# Mutations in a minibinder against a Poribacteria Bro-N domain protein

The starting design is a helical minibinder of 94 residues that rests its third, fourth and fifth helices against a Bro-N domain-containing protein from a Poribacteria bacterium.

Target sequence: MQSFMRMQLLDFLSKLNVTLRSHDGEWYAATAPIYNHLGVDKSHANRRMRKYGNLSVNIKNKRFIRLEYIPWHLANLYGHHTLPDETQQRIADLLNHWGIPVPQLQGVFDKRNT

Starting design: MSIRERLVKKAIELLLEKYGDEVDEDLVKALEELAEAKTEKEREKLKDKIRKLARKEKNTTIAVVAFIIVIEGAAEEEEDMEDYLEYIEEILSE

Structure prediction before any mutation:
């Protein structure tokens, strides 16, 4: 993980009081506080995460995600039609702050539904 | 001494051992105050202050270690403390 992105990620995780764990030589973060903060349905997000191989593990009945995959997992969730506009905007803002450019929601997307 | 207090104090020791001449004095003071904080309100105020100071550090390794120390509230067991210190040591060894 690039030094800049790691710094921004850990700044974010520190605001959420997220648990970190070591597992099989890799570092993981608890997913529930992240999903709760963003307004993401954790059942759907965790199911998508499992499709990508060893992105996550269950430790003491809590789901954990590898630190290096968090930005890409959120980018993969972005734009998913089941996410509220507010949640999509939060993800976009976060990814842009981390240096992963994604479109900001401007209300134009909602006009397609009218 | 609580697990949290021991974690923060040991983490500060590790940070200063390697970067003591480089770390901003205000950041060190805030981290030491966090270790001694007695209320959640005091800790939350200090965590906000520490994050602001850490973002100003020119050495991103110092900033990352400071952010991990702020996460200290998740250390509920001795095993959790060991995990956090191990991660800090890995980062400091880079």
């Amino acid at each position: 993980m690039q030094s800049f992105m790691r710094m921004q990620l850990l700044d974010f995780l520190s605001k959420l009081n997220v648990t970190l764990r070591s597992h099989d030589g890799e570092w993981y973060a608890a997913t529930a506080p992240i999903y709760n903060h963003l307004g993401v349905d954790k059942s759907h997000a965790n199911r998508r995460m499992r499709k990508y191989g060893n992105l996550s593990v269950n430790i003491k009945n809590k789901r954990f995600i590898r630190l290096e995959y968090i930005p890409w997992h959120l980018a993969n969730l972005y734009g998913h039609h089941t996410l509220p506009d507010e949640t999509q905007q939060r993800i976009a803002d976060l990814l842009n702050h981390w240096g992963i450019p994604v479109p900001q929601l401007q209300g134009v997307f909602d006009k397609r539904n009218t | 001494m609580s697990i949290r207090e021991r974690l923060v104090k040991k983490a500060i020791e590790l940070l200063l051992e390697k970067y003591g001449d480089e770390v901003d004095e205000d950041l060190v003071k805030a981290l030491e105050e966090l270790a001694e904080a007695k209320t959640e309100k005091e800790r939350e105020k200090l965590k906000d202050k520490i994050r602001k100071l850490a973002r100003k550090e020119k050495n991103t390794t110092i900033a990352v270690v400071a952010f991990i120390i702020v996460i200290e509230g998740a250390a509920e067991e001795e095993e959790d403390m060991e995990d956090y210190l191990e991660y800090i040591e890995e980062i400091l060894s880079e």

Binder helix 4 supplies the nonpolar middle of the interface, laying A63, V64, F67, I68, V70 and I71 along the target's helical surface from M7 to S14. Helix 3 borders this patch, with R51 against target K15 and R55 paired with target D11. Helix 5 covers target strand residues L20 and W27 with Y84 and Y87, while acidic residues in and around it meet target R6, R21 and K60.

All structures and outcomes here come from computer prediction, and none is measured in an experiment. Each mutant is built from and compared with the incumbent, the best design so far. Mutations always refer to the binder.

## 1. R51->S and Y84->M

Together, R51->S in helix 3 and Y84->M in helix 5 give a large predicted loss. R51 lies against target K15, whereas the short serine only grazes target S14. Y84 packs on target L20 and hydrogen-bonds to its backbone, but methionine lacks the hydroxyl and finds no stable partner. Binder E72 picks up a bond to that backbone, while binder E77 loses its salt bridge to target K60. Either mutation could be responsible, and neither is kept.

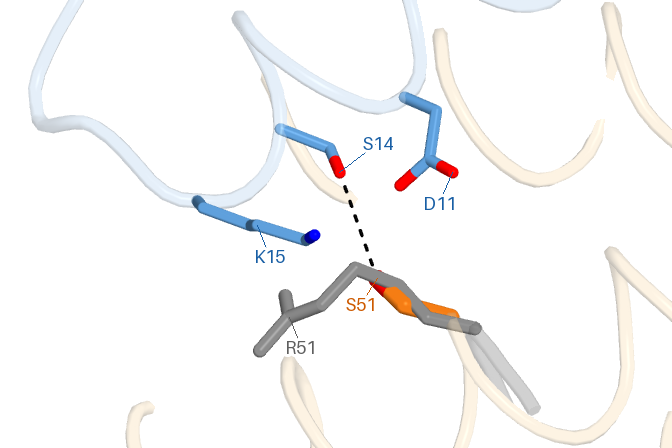
R51->S is shown near target D11, S14 and K15, with the old side chain gray, the new one orange and target residues blue. These views use one predicted model apiece and draw its polar contacts as dashes; only those that persist from model to model count as bonds in the text.

## 2. E94->W

Computed binding goes down sharply with E94->W. The binder's terminal glutamate forms a salt bridge with target R6, which a bulky, neutral indole cannot reproduce. The mutant has no reliably predicted binding arrangement, so the lost charge pair is only a plausible cause. The starting design remains the incumbent.

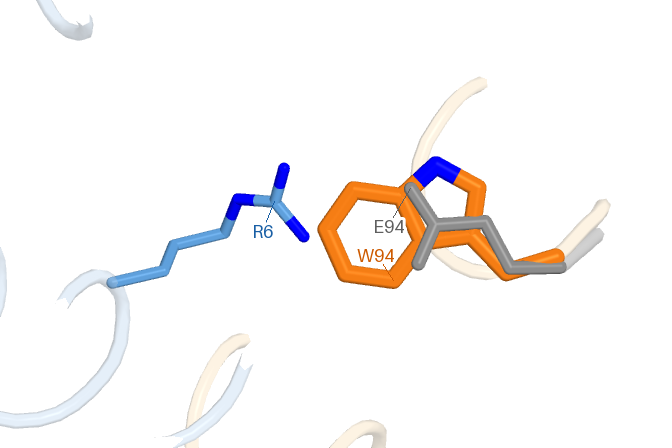
E94->W is shown beside target R6.

## 3. I71->R

The helix 4 mutation I71->R is expected to hurt badly and is dropped. I71 sits against target L13, S14 and L20, a largely nonpolar site. The arginine mutant cannot be placed on the target with confidence, perhaps because a long, charged side chain is costly to bury between leucines.

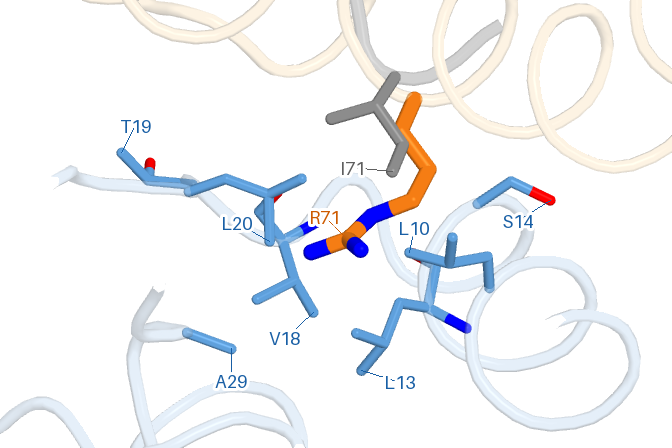
I71->R is laid onto the earlier design's pose, with target residues including L13, S14, V18 and L20.

## 4. E94->I

E94->I is predicted to diminish binding, so the incumbent stands. Isoleucine gives up the salt bridge to target R6 and makes no lasting contact of its own, although binder V64 now touches that arginine. With tryptophan also unfavorable here, the likely preference is for a negative charge over a hydrophobic group.

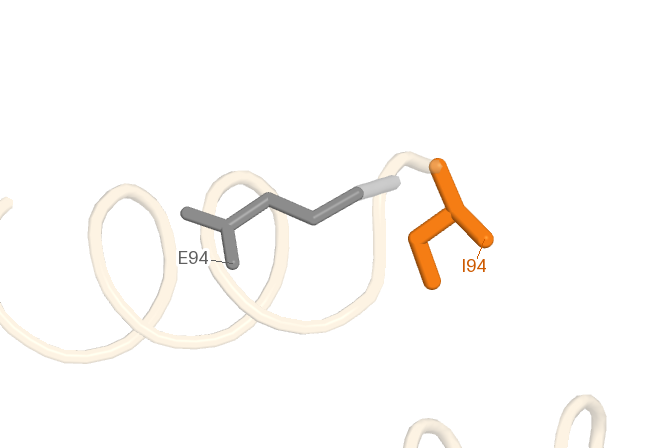
E94->I is shown with the old binder laid onto the new pose and no target residue near enough to draw.

## 5. A63->L

A63->L, in helix 4, brings a steep predicted loss and is discarded. The alanine's methyl group rests on target M7, and with leucine the position of the binder becomes uncertain. The helix probably approaches M7 too closely here to accommodate a larger, branched side chain.

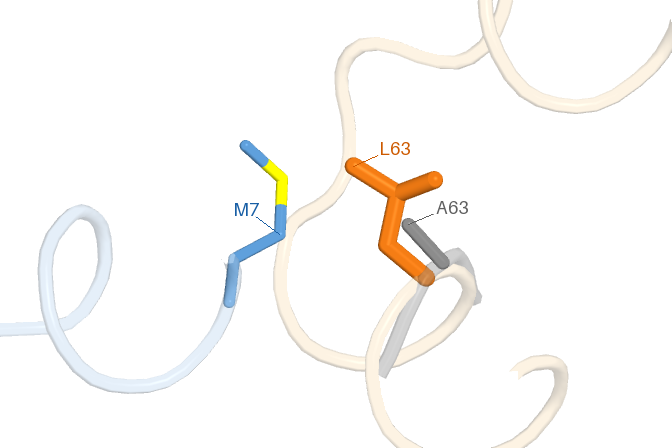
A63->L is laid onto the earlier design's pose next to target M7.

## 6. I71->V

With I71->V, computed binding falls a long way. Valine keeps the nonpolar character of isoleucine but is one carbon smaller, and the packing on target L13, S14 and L20 gives way to an unreliable model of the complex. Read alongside the arginine mutant, this suggests that the site needs sufficient reach as well as hydrophobicity. I71 stays in the incumbent.

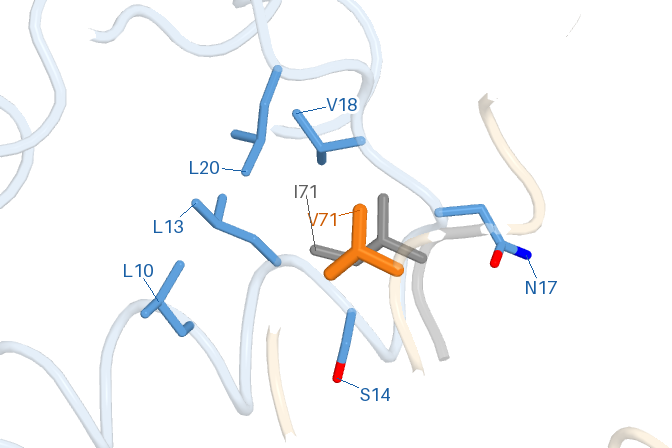
I71->V is shown among target L10, L13, S14, N17, V18 and L20.

## 7. V64->S and I71->L

The pair V64->S and I71->L is predicted to boost binding. Leucine retains the contacts with target S14 and L20 and trades L13 for the loop residues N17 and V18. Serine only brushes target M7 and L10, where valine packs against both. Leucine's branching, farther from the backbone, may suit the site better, but the two helix 4 mutations are not tested separately. This mutant becomes the incumbent.

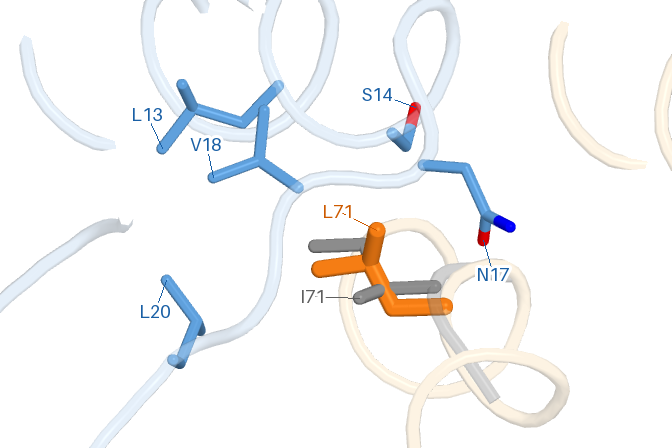
I71->L is shown with target L13, S14, N17, V18 and L20.

## 8. A74->M and D83->Q

Computed binding goes up when A74->M in helix 4 is combined with D83->Q in helix 5. The longer methionine lies against target N17, whereas alanine touches target T19. Glutamine packs on target W27 as aspartate does, with more length and no charge. Binder R55 also gains packing on target D11, while binder L71 lets go of target V18. Better coverage of the target loop or a neutral neighbor for the tryptophan could explain the gain, and both mutations are carried forward.

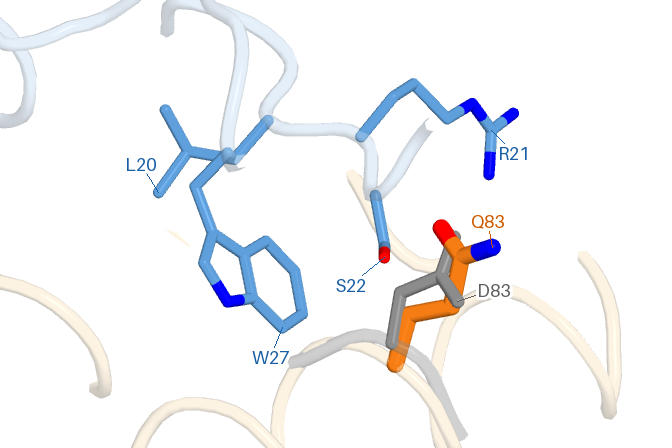
D83->Q is shown near target L20, R21, S22 and W27.

## 9. T60->Y

T60->Y leaves predicted binding essentially unchanged. In helix 4, the threonine hydrogen-bonds to target S3 and packs on target M7. Tyrosine loses the bond but spreads its ring over target S3, F4 and M7, so the added packing may simply offset the lost polar contact. The incumbent keeps T60.

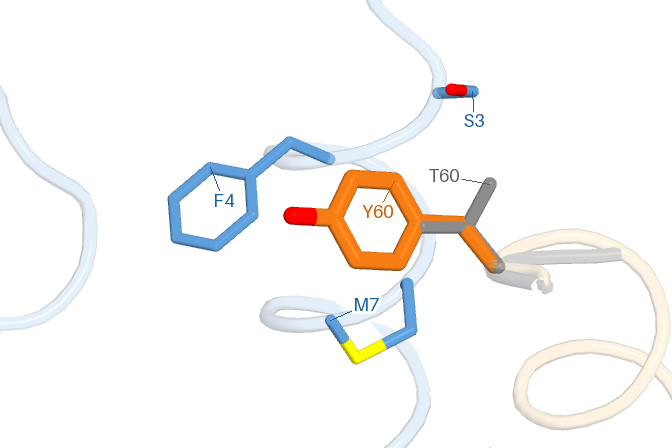
T60->Y is shown with target S3, F4 and M7.

## 10. R6->K

Changing the binder's own R6, in helix 1, by R6->K makes no appreciable difference to computed binding. Neither side chain engages the target steadily, and the positive charge is conserved. Binder M74 picks up a contact with target T19 without evident benefit, and the mutation is not adopted.

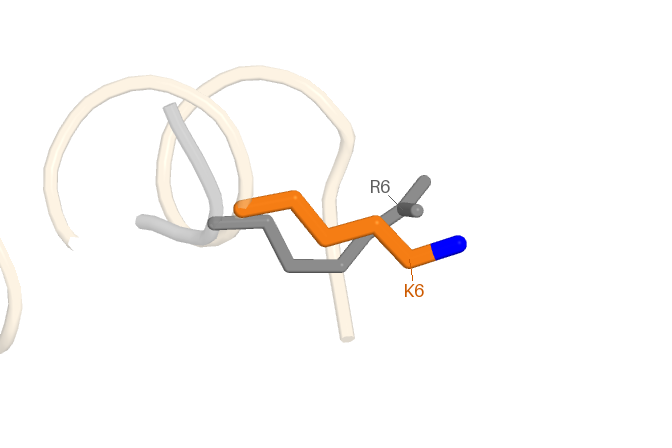
Binder R6->K is shown with no target residue close enough to appear.

## 11. K58->G

K58->G, in the loop between helices 3 and 4, yields a predicted gain. Neither lysine nor glycine makes a persistent contact with the target, but new hydrogen bonds appear along helix 3. Binder E44 and K47 both reach target N17, and K47 also bonds to the backbone of target K15. Glycine permits backbone angles that other residues disfavor and may let helix 3 settle against the target, although the contacts do not establish this mechanism. The mutant takes over as the incumbent.

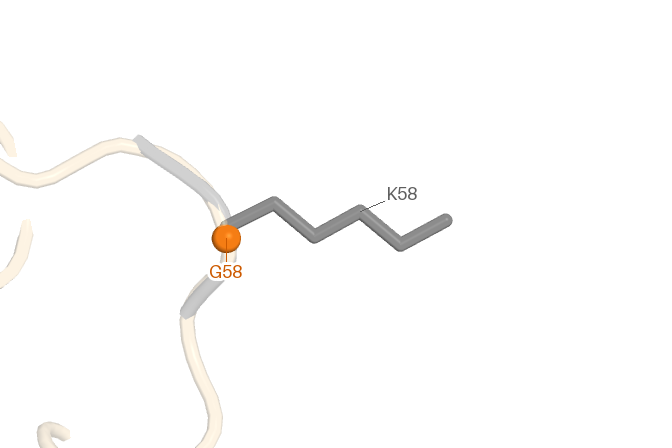
K58->G is shown without target residues, as none lies near enough.

## 12. I91->K

I91->K in helix 5 is expected to hurt severely and is rejected. Isoleucine packs on target R6. Lysine does too, but it brings a positive charge close to the arginine, making repulsion a likely cause. Farther away, the hydrogen bonds from binder E44 to target N17, K47 to the target K15 backbone and R51 to the target D11 backbone disappear. New packing of binder M74 on target V18 and T19 does not compensate.

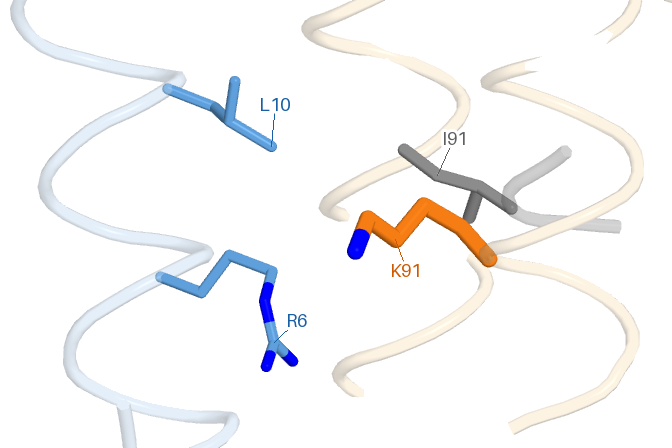
I91->K is shown beside target R6 and L10.

## 13. R51->Y and L71->N

Combining R51->Y with L71->N lowers computed binding. In the incumbent, R51 forms a salt bridge with target D11, hydrogen-bonds to its backbone and to target S14, and packs on S14 and K15. Tyrosine still bonds to D11 and touches K15, but loses the charge pair and the S14 contacts. Asparagine replaces leucine's packing on target S14, N17 and L20 with a hydrogen bond to the target V18 backbone. The bonds from binder E44 and K47 also vanish. Both mutations plausibly contribute, and neither is retained.

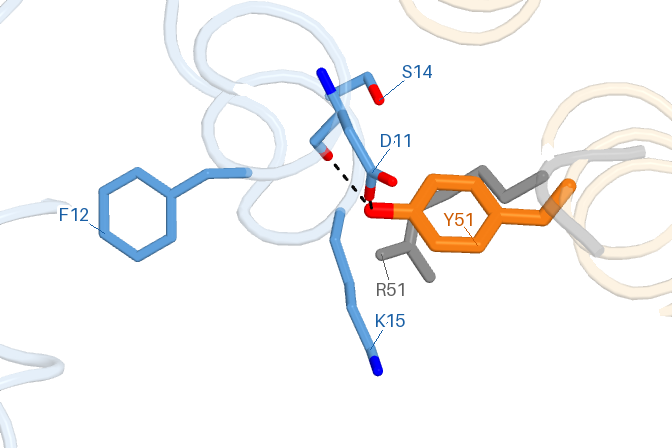
R51->Y is shown with target D11, F12, S14 and K15.

## 14. M74->Q and E79->F

M74->Q with E79->F results in a predicted loss, leaving the incumbent in place. Glutamine preserves the packing on target N17 and adds backbone hydrogen bonds involving target N17 and T19. In helix 5, phenylalanine abandons the salt bridges from E79 to target R21 and K60 and finds no steady replacement. Binder E44 and K47 again lose their hydrogen bonds. Removing an acid from this basic patch is the more obvious suspect, though its effect is not isolated.

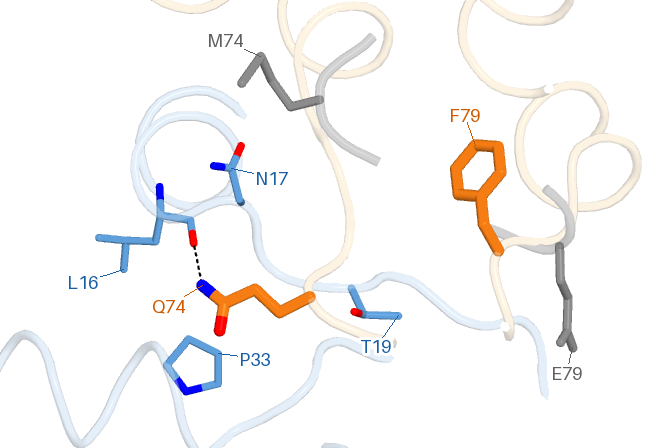
The M74->Q and E79->F mutant is shown with the old binder laid onto the new pose, near target L16, N17, T19 and P33.

## 15. S64->N and Q83->E

S64->N and Q83->E together are predicted to diminish binding and are set aside. Asparagine presses on target M7 and L10 more fully than serine, placing a polar amide against nonpolar side chains. Glutamate still packs on target W27 but lacks the hydrogen bond that Q83 makes to the target S22 backbone in the incumbent, perhaps because a carboxylate cannot act as a donor. The bonds from binder E44 and K47 are lost too, so the cause cannot be pinned on one position.

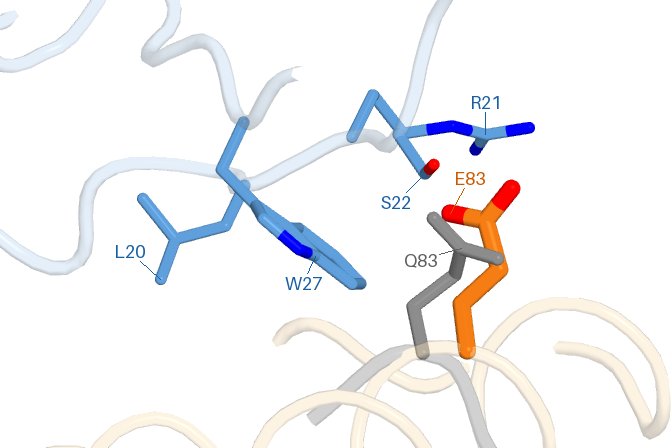
Q83->E is shown near target L20, R21, S22 and W27.

## 16. T60->P and V70->I

Computed binding goes down with T60->P and V70->I. Proline touches target S3 and M7 but cannot make threonine's hydrogen bond to S3, while isoleucine packs on target S14 as valine does. Tyrosine loses the same bond at no net cost, so this loss alone may not account for the outcome. Proline's rigid backbone or isoleucine's extra bulk might shift the helices, consistent with the loss of the hydrogen bonds from binder E44 and K47. Neither mutation is kept.

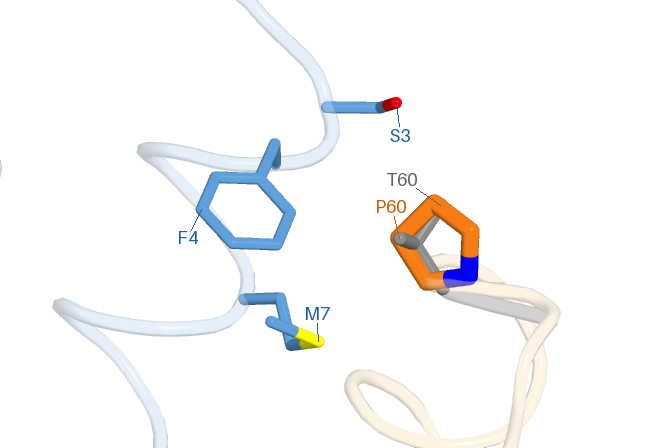
T60->P is shown with target S3, F4 and M7.

## The final design and what the predictions favor

The best design overall is mutant 11, which carries K58->G, V64->S, I71->L, A74->M and D83->Q. It shows a large predicted gain over the start, and its interface is modelled with confidence.

Final design: MSIRERLVKKAIELLLEKYGDEVDEDLVKALEELAEAKTEKEREKLKDKIRKLARKEGNTTIASVAFIIVLEGMAEEEEDMEQYLEYIEEILSE

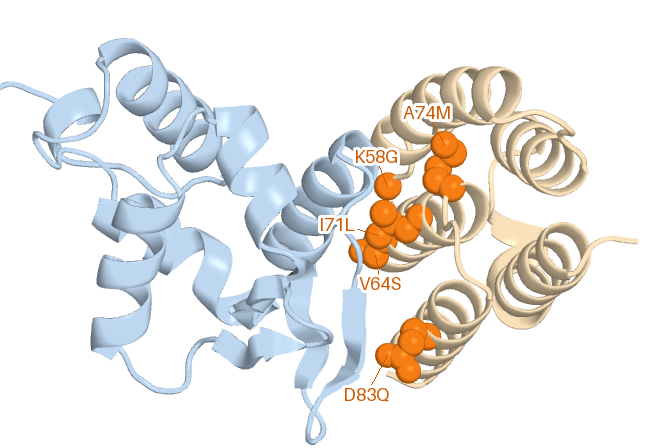
The whole final complex is shown with the target pale blue, the binder pale orange and the side chains that differ from the start as orange spheres.

The predictions favor a closely fitted, mostly nonpolar helix 4 against target M7, L10, S14 and L20. Binder F67, I68 and V70 stay in this core, with a small alanine at 63 and a leucine-sized hydrophobic residue at 71. Serine at 64 and methionine at 74 belong to favorable pairs, although their individual contributions are unknown. Position 60 accepts threonine or tyrosine. On helix 5, Y84 and Y87 cover target L20 and W27, and a neutral Q83 can bond to the target S22 backbone.

Around this core, the models favor complementary charge: binder R51 and R55 at target D11, E79 and D80 at the R21 and K60 patch, and E94 with an uncharged I91 at target R6. Glycine at 58 accompanies hydrogen bonds from binder E44 and K47 to target N17 and K15, and these are partly or wholly lost in every later mutant with weaker computed binding. The predictions argue against bulk at 63, a charged or undersized residue at 71, a positive charge beside target R6, and hydrophobic replacements for the binder's salt-bridging residues.